# Designing a minibinder against a Paraburkholderia nemoris enzyme

The target was an aminotransferase class I/II-fold pyridoxal phosphate-dependent enzyme from Paraburkholderia nemoris.

Target sequence: MAPGTLSQEIVVNLLKHGIDEHVARVRRRYQERRDAMLNALQAHLHPYATWNAPEGGFFVWVKLSVPIDARELLDKAIENGVAYVPGSEFHHDAHASSSLRLSFSSADPQLMAEAIRRLADTIAAAIKNTISD

Starting binder sequence: SDDGIVWLGMGPIDEELKELIKQMSLSQLKDTLVLAKETKKKLKKLEKRQFVQGIIDKLKYQIKKKEKQQ

Structure prediction before any mutation:
Amino acid sequence: MAPGTLSQEIVVNLLKHGIDEHVARVRRRYQERRDAMLNALQAHLHPYATWNAPEGGFFVWVKLSVPIDARELLDKAIENGVAYVPGSEFHHDAHASSSLRLSFSSADPQLMAEAIRRLADTIAAAIKNTISD
Amino acid sequence: SDDGIVWLGMGPIDEELKELIKQMSLSQLKDTLVLAKETKKKLKKLEKRQFVQGIIDKLKYQIKKKEKQQ
């Protein structure tokens, strides 16, 4: 008998029957975190990236100002204590390669703001290495 | 965070759901991934699609992790 059979049944039931209720519950918790993330992005990433304020949903898409590959940058971000999903996980074009997806549901607001500062430092260092030489 | 790493990329998926996914076998993960992808195709509202995308992301991650352990 495969391990995790009960775990699979729970997740399958959520997918089949529980999405509406779970999404509604999660939406209320994350509104304040959305605003906190957007404020931190404006404070720290403004000269290095652009993003769209989401009208709904749980993700913010960020586009880097220079053609740095966000998947390759991820290793340096992790060294600095922050992780994200590179846009190339979802799309194959050049826009996706310099894009990344952030979620404001993953951490409390103070930790999220610190993580965004770490991300900004990582991007800034990468840009300097590309431009200054 | 587990290693001092703050994950900004994880979708709206709580820690209980993450732990459930970690407990699945490789075949259970793959079967569940198929269902999650099909479920997402049927959803129209952005928030629902993004919630299921978070589940898809974790399933894919766990599959890759288990395949490397072979």

All structures and binding effects described here were computed, not measured.

## E47Q + Q50L + I55K

E47Q + Q50L + I55K was predicted to diminish binding sharply, so the starting design remained the baseline. In the binder's third helix, Glu47 had formed a salt bridge with target Arg27, and Gln50 had hydrogen-bonded to the backbone of target Phe58. Glutamine lacks the charge for the first role, and leucine the polar group for the second. The candidate could not be placed reliably, leaving its contacts unknown.

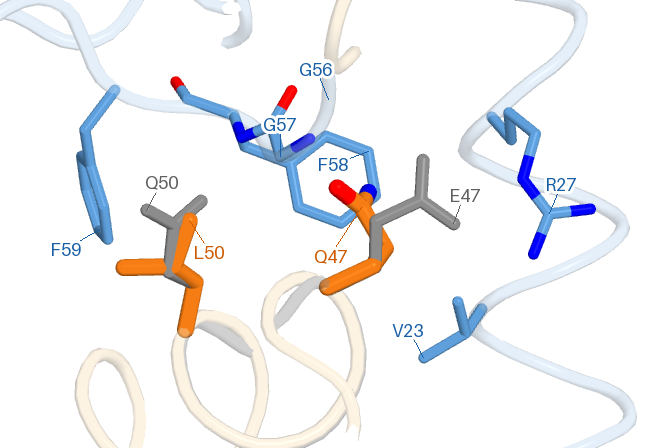
E47Q and Q50L are overlaid on the earlier pose near target Arg27 and Phe58, with old side chains gray, new ones orange and target residues blue. Each close-up shows one of several predicted models, with close polar atoms joined by dashes; some don't hold up in repeat predictions, and the text doesn't count them.

## G4R + G9S + A36L

Predicted affinity decreased with G4R + G9S + A36L. The binder's loop glycines had made backbone hydrogen bonds to target Arg118 and Arg101, while its Ala36 rested against target Leu15. Larger residues may have crowded these sites, but the modelled pose was too uncertain to tell.

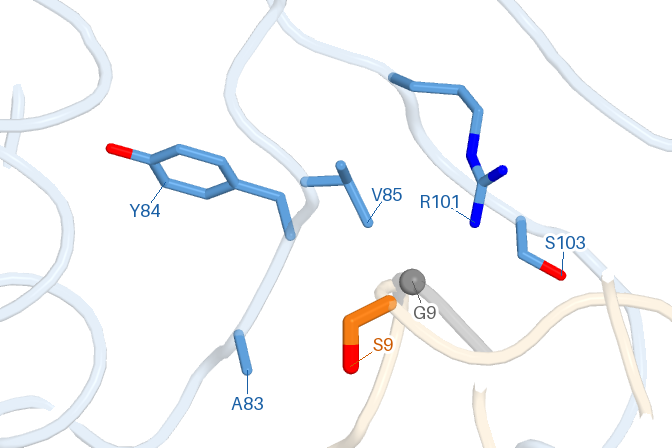
G9S is shown near target Ala83, Arg101 and Ser103.

## D14I + E15P + Q50E

D14I + E15P + Q50E was expected to enhance affinity and became the baseline. In the binder's loop, Ile14 lay against target His22, Arg25 and Val26, where aspartate had made little contact, and Pro15 reached target Arg29. Binder Glu50 preserved the hydrogen bond to the target's Phe58 backbone, and binder Glu16 gained a salt bridge with target Arg25. Better coverage of this target helix may have helped, though no swap was tested alone.

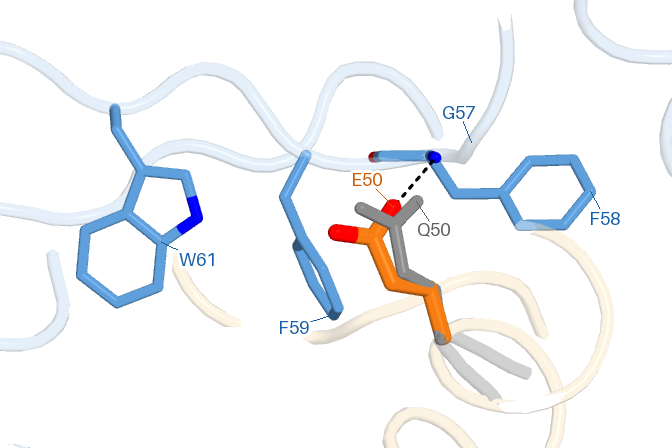
Q50E is shown beside target Phe58 and Phe59.

## P12Q + L20I + D57Q

P12Q + L20I + D57Q was predicted to be deleterious. Binder Pro12 had nestled among target Val26, Tyr30, Phe58 and Phe59; glutamine traded that nonpolar contact for backbone hydrogen bonds, while neighboring loop residues lost theirs to target Ser105 and Ser106. Binder Ile20 no longer reached target Val11, and the neutral Gln57 gave up the salt bridge to target Arg101.

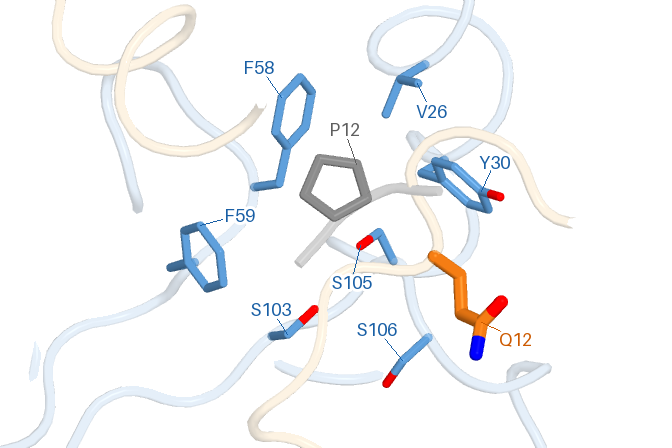
P12Q is shown with target Tyr30, Phe58, Phe59 and Ser105.

## G11N + Q28T + D57W

Predicted affinity fell steeply with G11N + Q28T + D57W. Binder Asn11 lost glycine's backbone hydrogen bond to target Ser105, and the shorter Thr28 lost the bond to target Thr5. Binder Trp57 leaned against target Val85 and Phe90 instead of pairing with Arg101. The new hydrophobic contact apparently could not offset the polar losses.

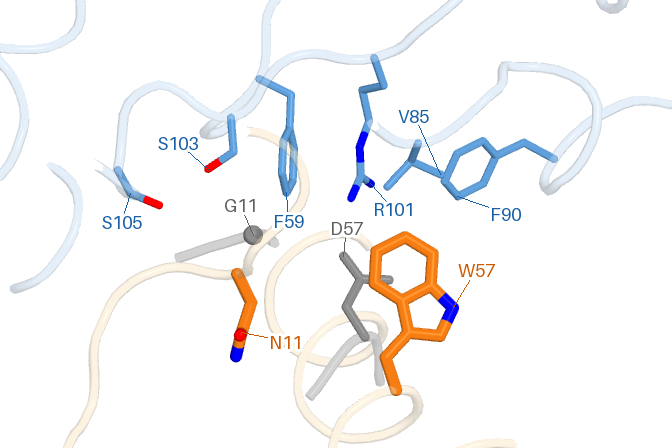
D57W and G11N are shown near target Phe90, Arg101 and Ser105.

## W7E + Q23Y + K58Q

W7E + Q23Y + K58Q was predicted to boost binding and was carried forward. The contacts did not explain why. Binder Glu7 only grazed target Ala83 and Ser106, which tryptophan had engaged, and Tyr23 lost glutamine's hydrogen bond to target Ser7. Binder position 58 had no lasting contact before or after.

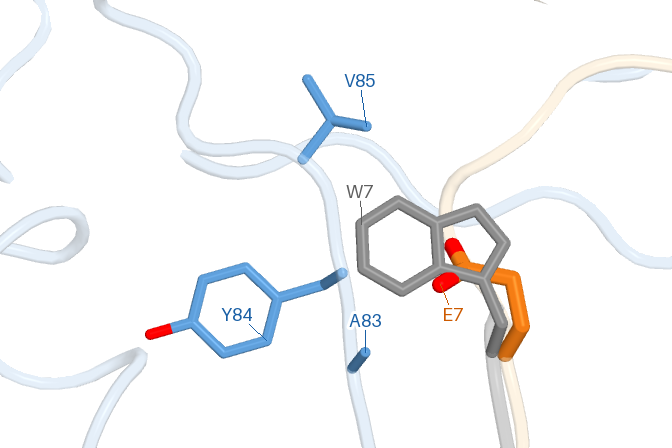
W7E is shown beside target Ala83, Tyr84 and Val85.

## P12K + E16D + L46I

P12K + E16D + L46I was expected to reduce affinity greatly. Binder Lys12 made backbone hydrogen bonds to target Tyr30 and Ser105 but abandoned proline's nonpolar contacts, suggesting that this aromatic patch suited a compact ring better. The shorter binder Asp16 lost the salt bridge to target Arg25, while position 46 went from marginal contact to none that persisted.

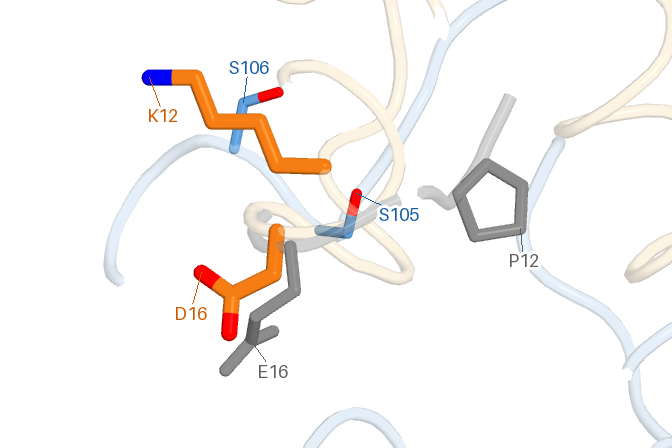
P12K and E16D are shown with target Ser105 and Ser106, the old binder overlaid on the new pose.

## I14S + Q28H + L35I

I14S + Q28H + L35I was predicted to be neutral, and the baseline stood. Binder Ser14 lost isoleucine's contacts with the target helix, so those seemed dispensable. Binder His28 stayed against target Thr5 and Gln8. Binder Ile35 kept target Val12 but released Leu15, which binder Thr39 picked up.

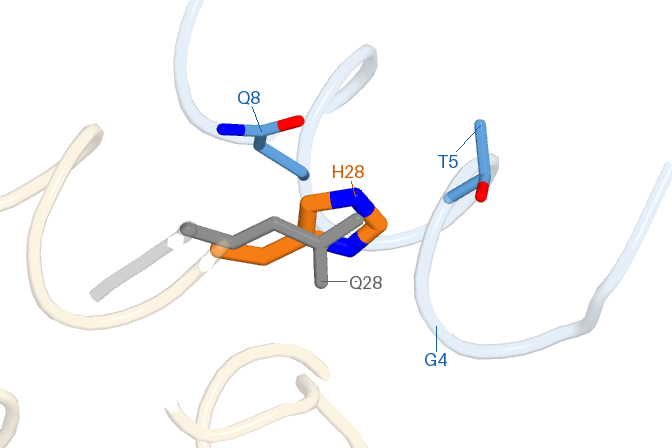
Q28H is shown beside target Gly4, Thr5 and Gln8.

## E47A + E50M

E47A + E50M was predicted to be strongly deleterious. Binder Ala47 lost the salt bridge to target Arg27 and scarcely reached Val23 or Phe58. Binder Met50 touched target Phe58 and Phe59 but no longer hydrogen-bonded to their backbone. Although aromatic, this target loop seemed to need a polar partner.

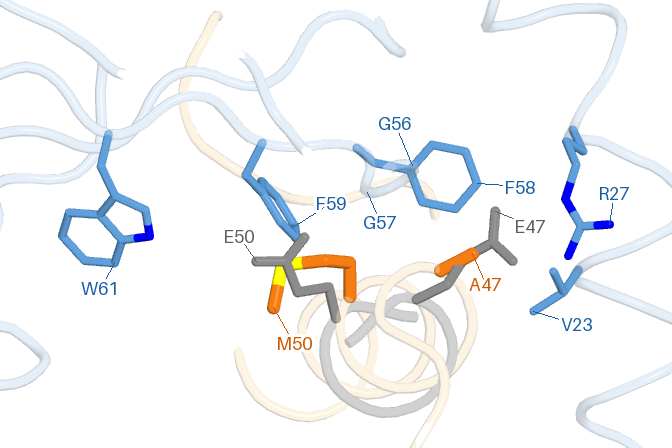
E47A and E50M are shown near target Arg27, Phe58 and Phe59.

## E7D + F51Y

Predicted affinity was essentially unchanged by E7D + F51Y, and neither swap was kept. Binder Asp7 made a backbone hydrogen bond to target Ser106. Binder Tyr51 retained ring contacts with target Val23 and Val26 and added a hydrogen bond to His22, but left Leu14. Losses, including the salt bridge from binder Glu16, may have balanced the gains.

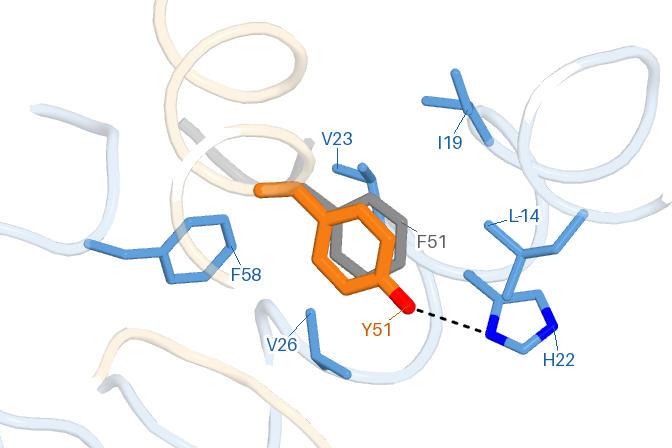
F51Y is shown among target His22, Val23, Val26 and Phe58.

## P12K + I14F + E47D

P12K + I14F + E47D was predicted to diminish binding substantially. Binder Lys12 again left the aromatic patch, whereas Phe14 kept isoleucine's partners. Binder Asp47 preserved the salt bridge to target Arg27 but lost contact with Phe58. Glutamate's length may therefore have mattered, although the proline swap could account for the drop.

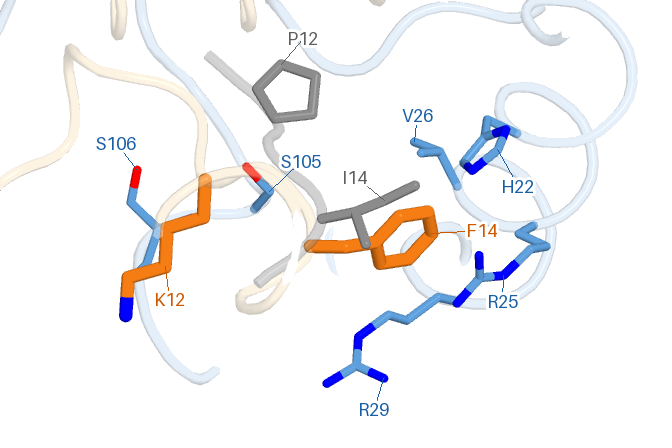
P12K and I14F are shown with target His22, Arg25, Ser105 and Ser106, the old binder overlaid on the new pose.

## I21A + L35F + K64M

I21A + L35F + K64M was expected to leave affinity about the same, so the baseline was retained. Binder Phe35 kept leucine's contacts with target Val12 and Leu15 and extended to Lys16, suggesting room for varied hydrophobic shapes. Binder positions 21 and 64 had little or no contact to lose.

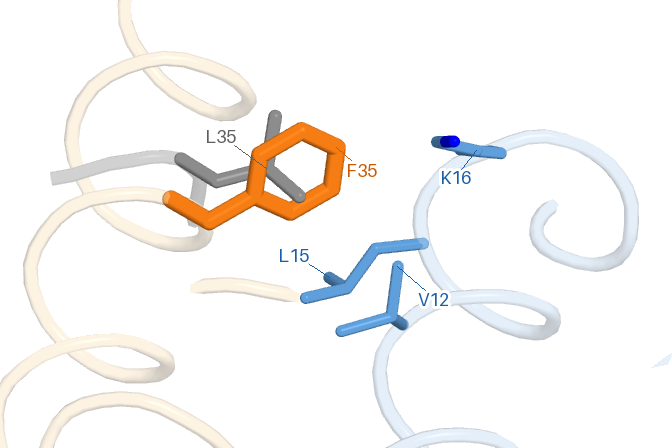
L35F is shown beside target Val12, Leu15 and Lys16.

## L8Y + E16Y + L46K

Predicted affinity decreased markedly with L8Y + E16Y + L46K, and the pose shifted. Binder Leu8 had sat against target Val82, Leu102 and Ala115, pairing its backbone with Ala83 and Ser103. Tyr8 kept none of this, perhaps because the ring was too bulky, and nearby loop contacts also vanished. Binder Tyr16 lost the salt bridge to target Arg25, and Lys46 found no stable partner.

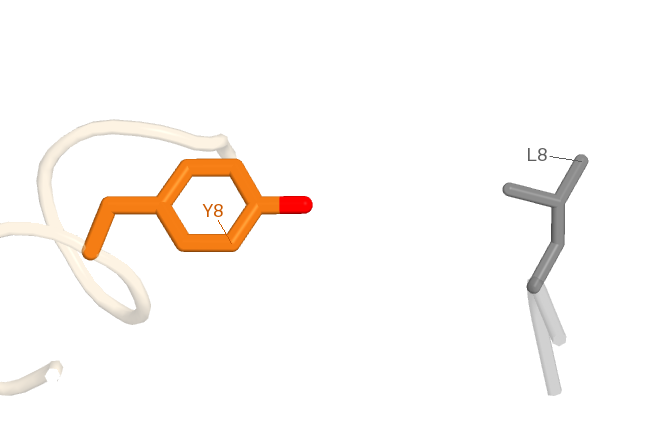
L8Y is shown with the old binder overlaid on the new pose and no target residue close enough to draw.

## L20I + A36V + E50M

L20I + A36V + E50M was expected to reduce affinity severely and gave no trustworthy pose. Binder Leu20 and Ala36 had contacted the target's first helix, where branching near the backbone might have altered the fit. Methionine again removed the binder side chain that hydrogen-bonded to the target's Phe58 and Phe59 backbone.

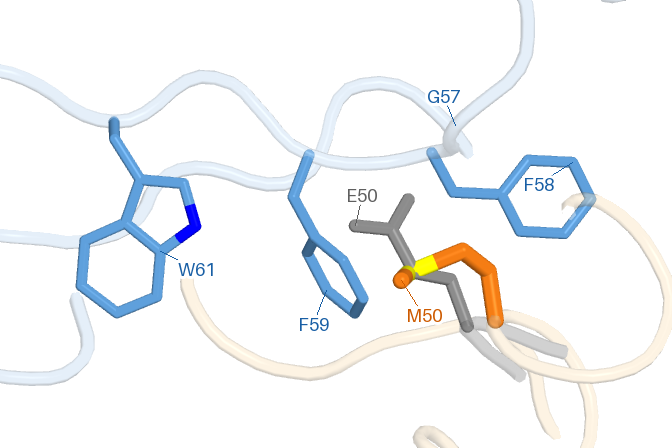
E50M is shown near target Gly57, Phe58, Phe59 and Trp61.

## I14D + Q28E + Q53E

I14D + Q28E + Q53E was predicted to be neutral and was not adopted. Binder Asp14 replaced nonpolar contacts with salt bridges to target Arg25 and Arg29, while binder Glu16 lost its own. Binder Glu28 still hydrogen-bonded to target Thr5, and Glu53 added a salt bridge to target Arg101. The cost of stripping water from charges may have offset the new pairings.

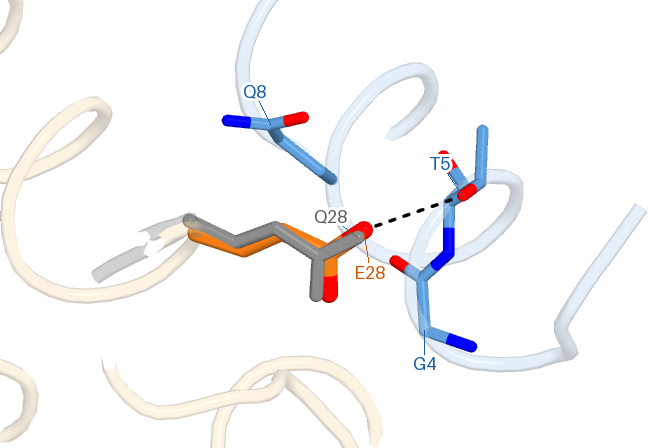
Q28E is shown beside target Gly4, Thr5 and Gln8.

## L8F + T32F

L8F + T32F was predicted to be highly deleterious. Binder Phe8 kept the backbone pairing and touched more of the pocket, including target Met37 and Met112. Binder Phe32 exchanged a hydrogen bond to target Gln8 for nonpolar contact. Binder Gly4 and Pro12 lost contacts with target Arg118 and Phe59, respectively, so the added bulk may have strained the loop.

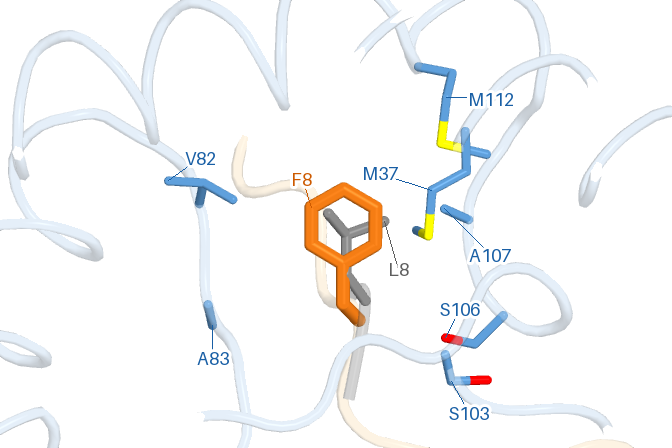
L8F is shown among target Met37, Val82, Ala107 and Met112.

## T39Y + E50I + D57L

Predicted affinity dropped sharply with T39Y + E50I + D57L, and the binder's placement became uncertain. Binder Thr39 had only brushed target Leu15 and Ile19. The other swaps removed the groups that bonded to the target's Phe58 and Phe59 backbone and to Arg101, a plausible cause given the earlier candidates.

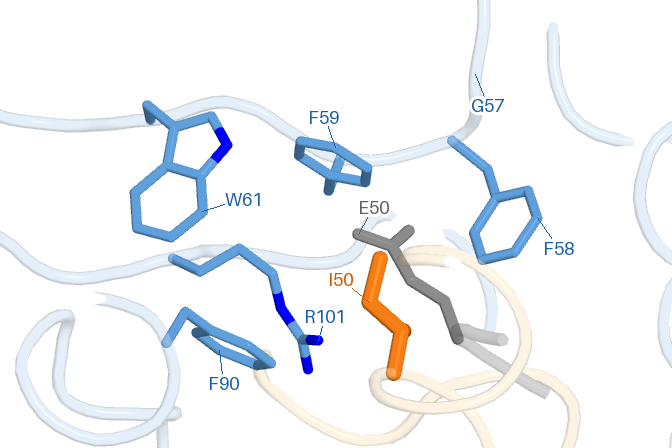
E50I is shown near target Phe58, Phe59, Phe90 and Arg101.

## M10T + M24N

M10T + M24N was predicted to diminish binding considerably. Binder Thr10 lost methionine's backbone hydrogen bonds to target Ser103 and Ser106, possibly because the loop changed shape. Binder Asn24 hydrogen-bonded to target Gly4 and Ser7 but gave up Gln8 and Val11, where a long nonpolar chain may have fitted better.

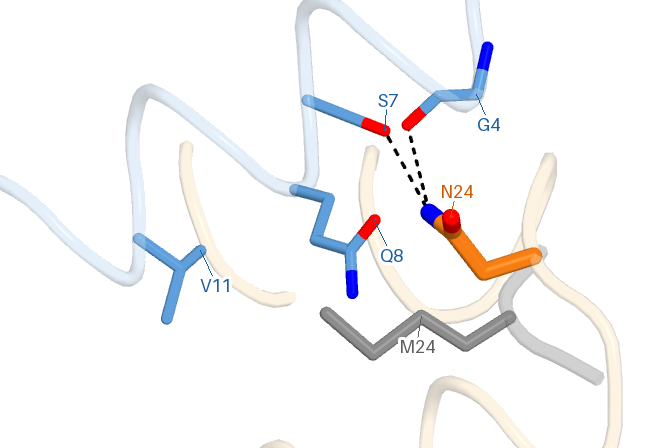
M24N is shown near target Gly4, Ser7, Gln8 and Val11.

## K18P + K64A

K18P + K64A was expected to enhance affinity and became the baseline. Neither binder position held a lasting target contact before or after, so the effect was presumably indirect. Proline near the start of the first helix may have reshaped the preceding loop: binder Ile13 gained target Val26 and Phe58, and Gly11 recovered its bond to target Ser105, although Pro12 and Met10 lost contacts.

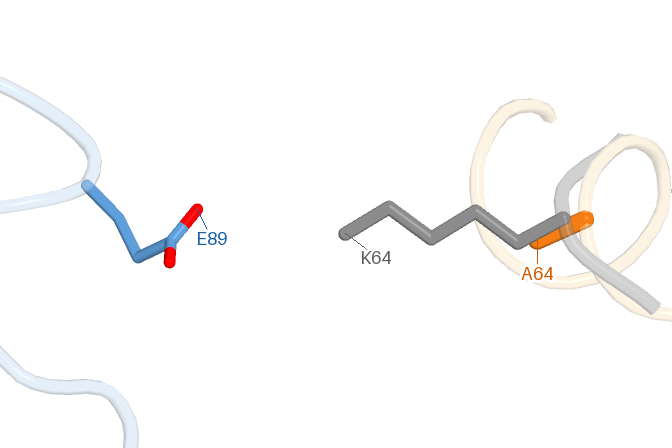
K64A is shown with target Glu89.

## The resulting design

The best design combined D14I + E15P + Q50E, W7E + Q23Y + K58Q and K18P + K64A. Its interface was modelled confidently, and its predicted affinity was far above that of the start.

Final binder sequence: SDDGIVELGMGPIIPELPELIKYMSLSQLKDTLVLAKETKKKLKKLEKREFVQGIIDQLKYQIAKKEKQQ

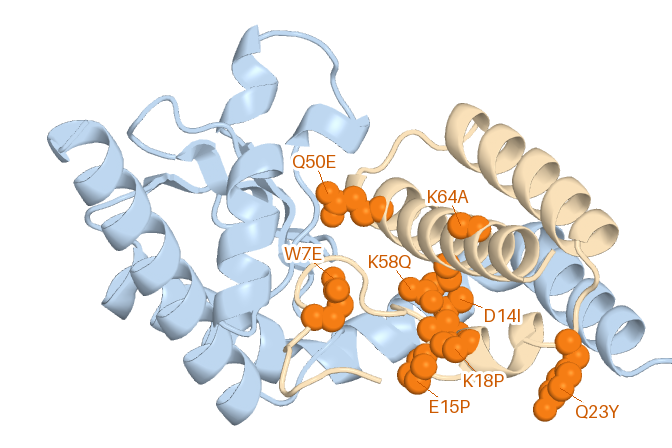
The whole complex is shown with the target pale blue, the binder pale orange and side chains differing from the start as orange spheres.

## What the target wanted from a binder

Because swaps came in groups, these preferences were inferences. The predictions favored an extended binder loop whose Val6 and Leu8 paired with the backbone of target Gly81, Ala83 and Ser103, with leucine filling the adjacent hydrophobic pocket. They also favored keeping binder Gly9, Met10, Gly11 and Pro12, although in the final model Ile13 occupied the aromatic patch in place of Pro12.

In the binder's third helix, the predictions favored Glu47 opposite target Arg27, Asp57 opposite Arg101, and a hydrogen-bonding residue such as Glu50 against the Phe58 and Phe59 backbone. An aromatic ring at binder position 51 and hydrophobic residues at 20, 24, 35 and 52 covered the target's helices. Binder positions 14 and 35 tolerated variety.

The predictions argued against aromatic residues at binder position 8, long polar ones at 12, hydrophobic ones at 50, and loss of the acids at 47 and 57. Extra contacts alone did not reliably raise predicted affinity.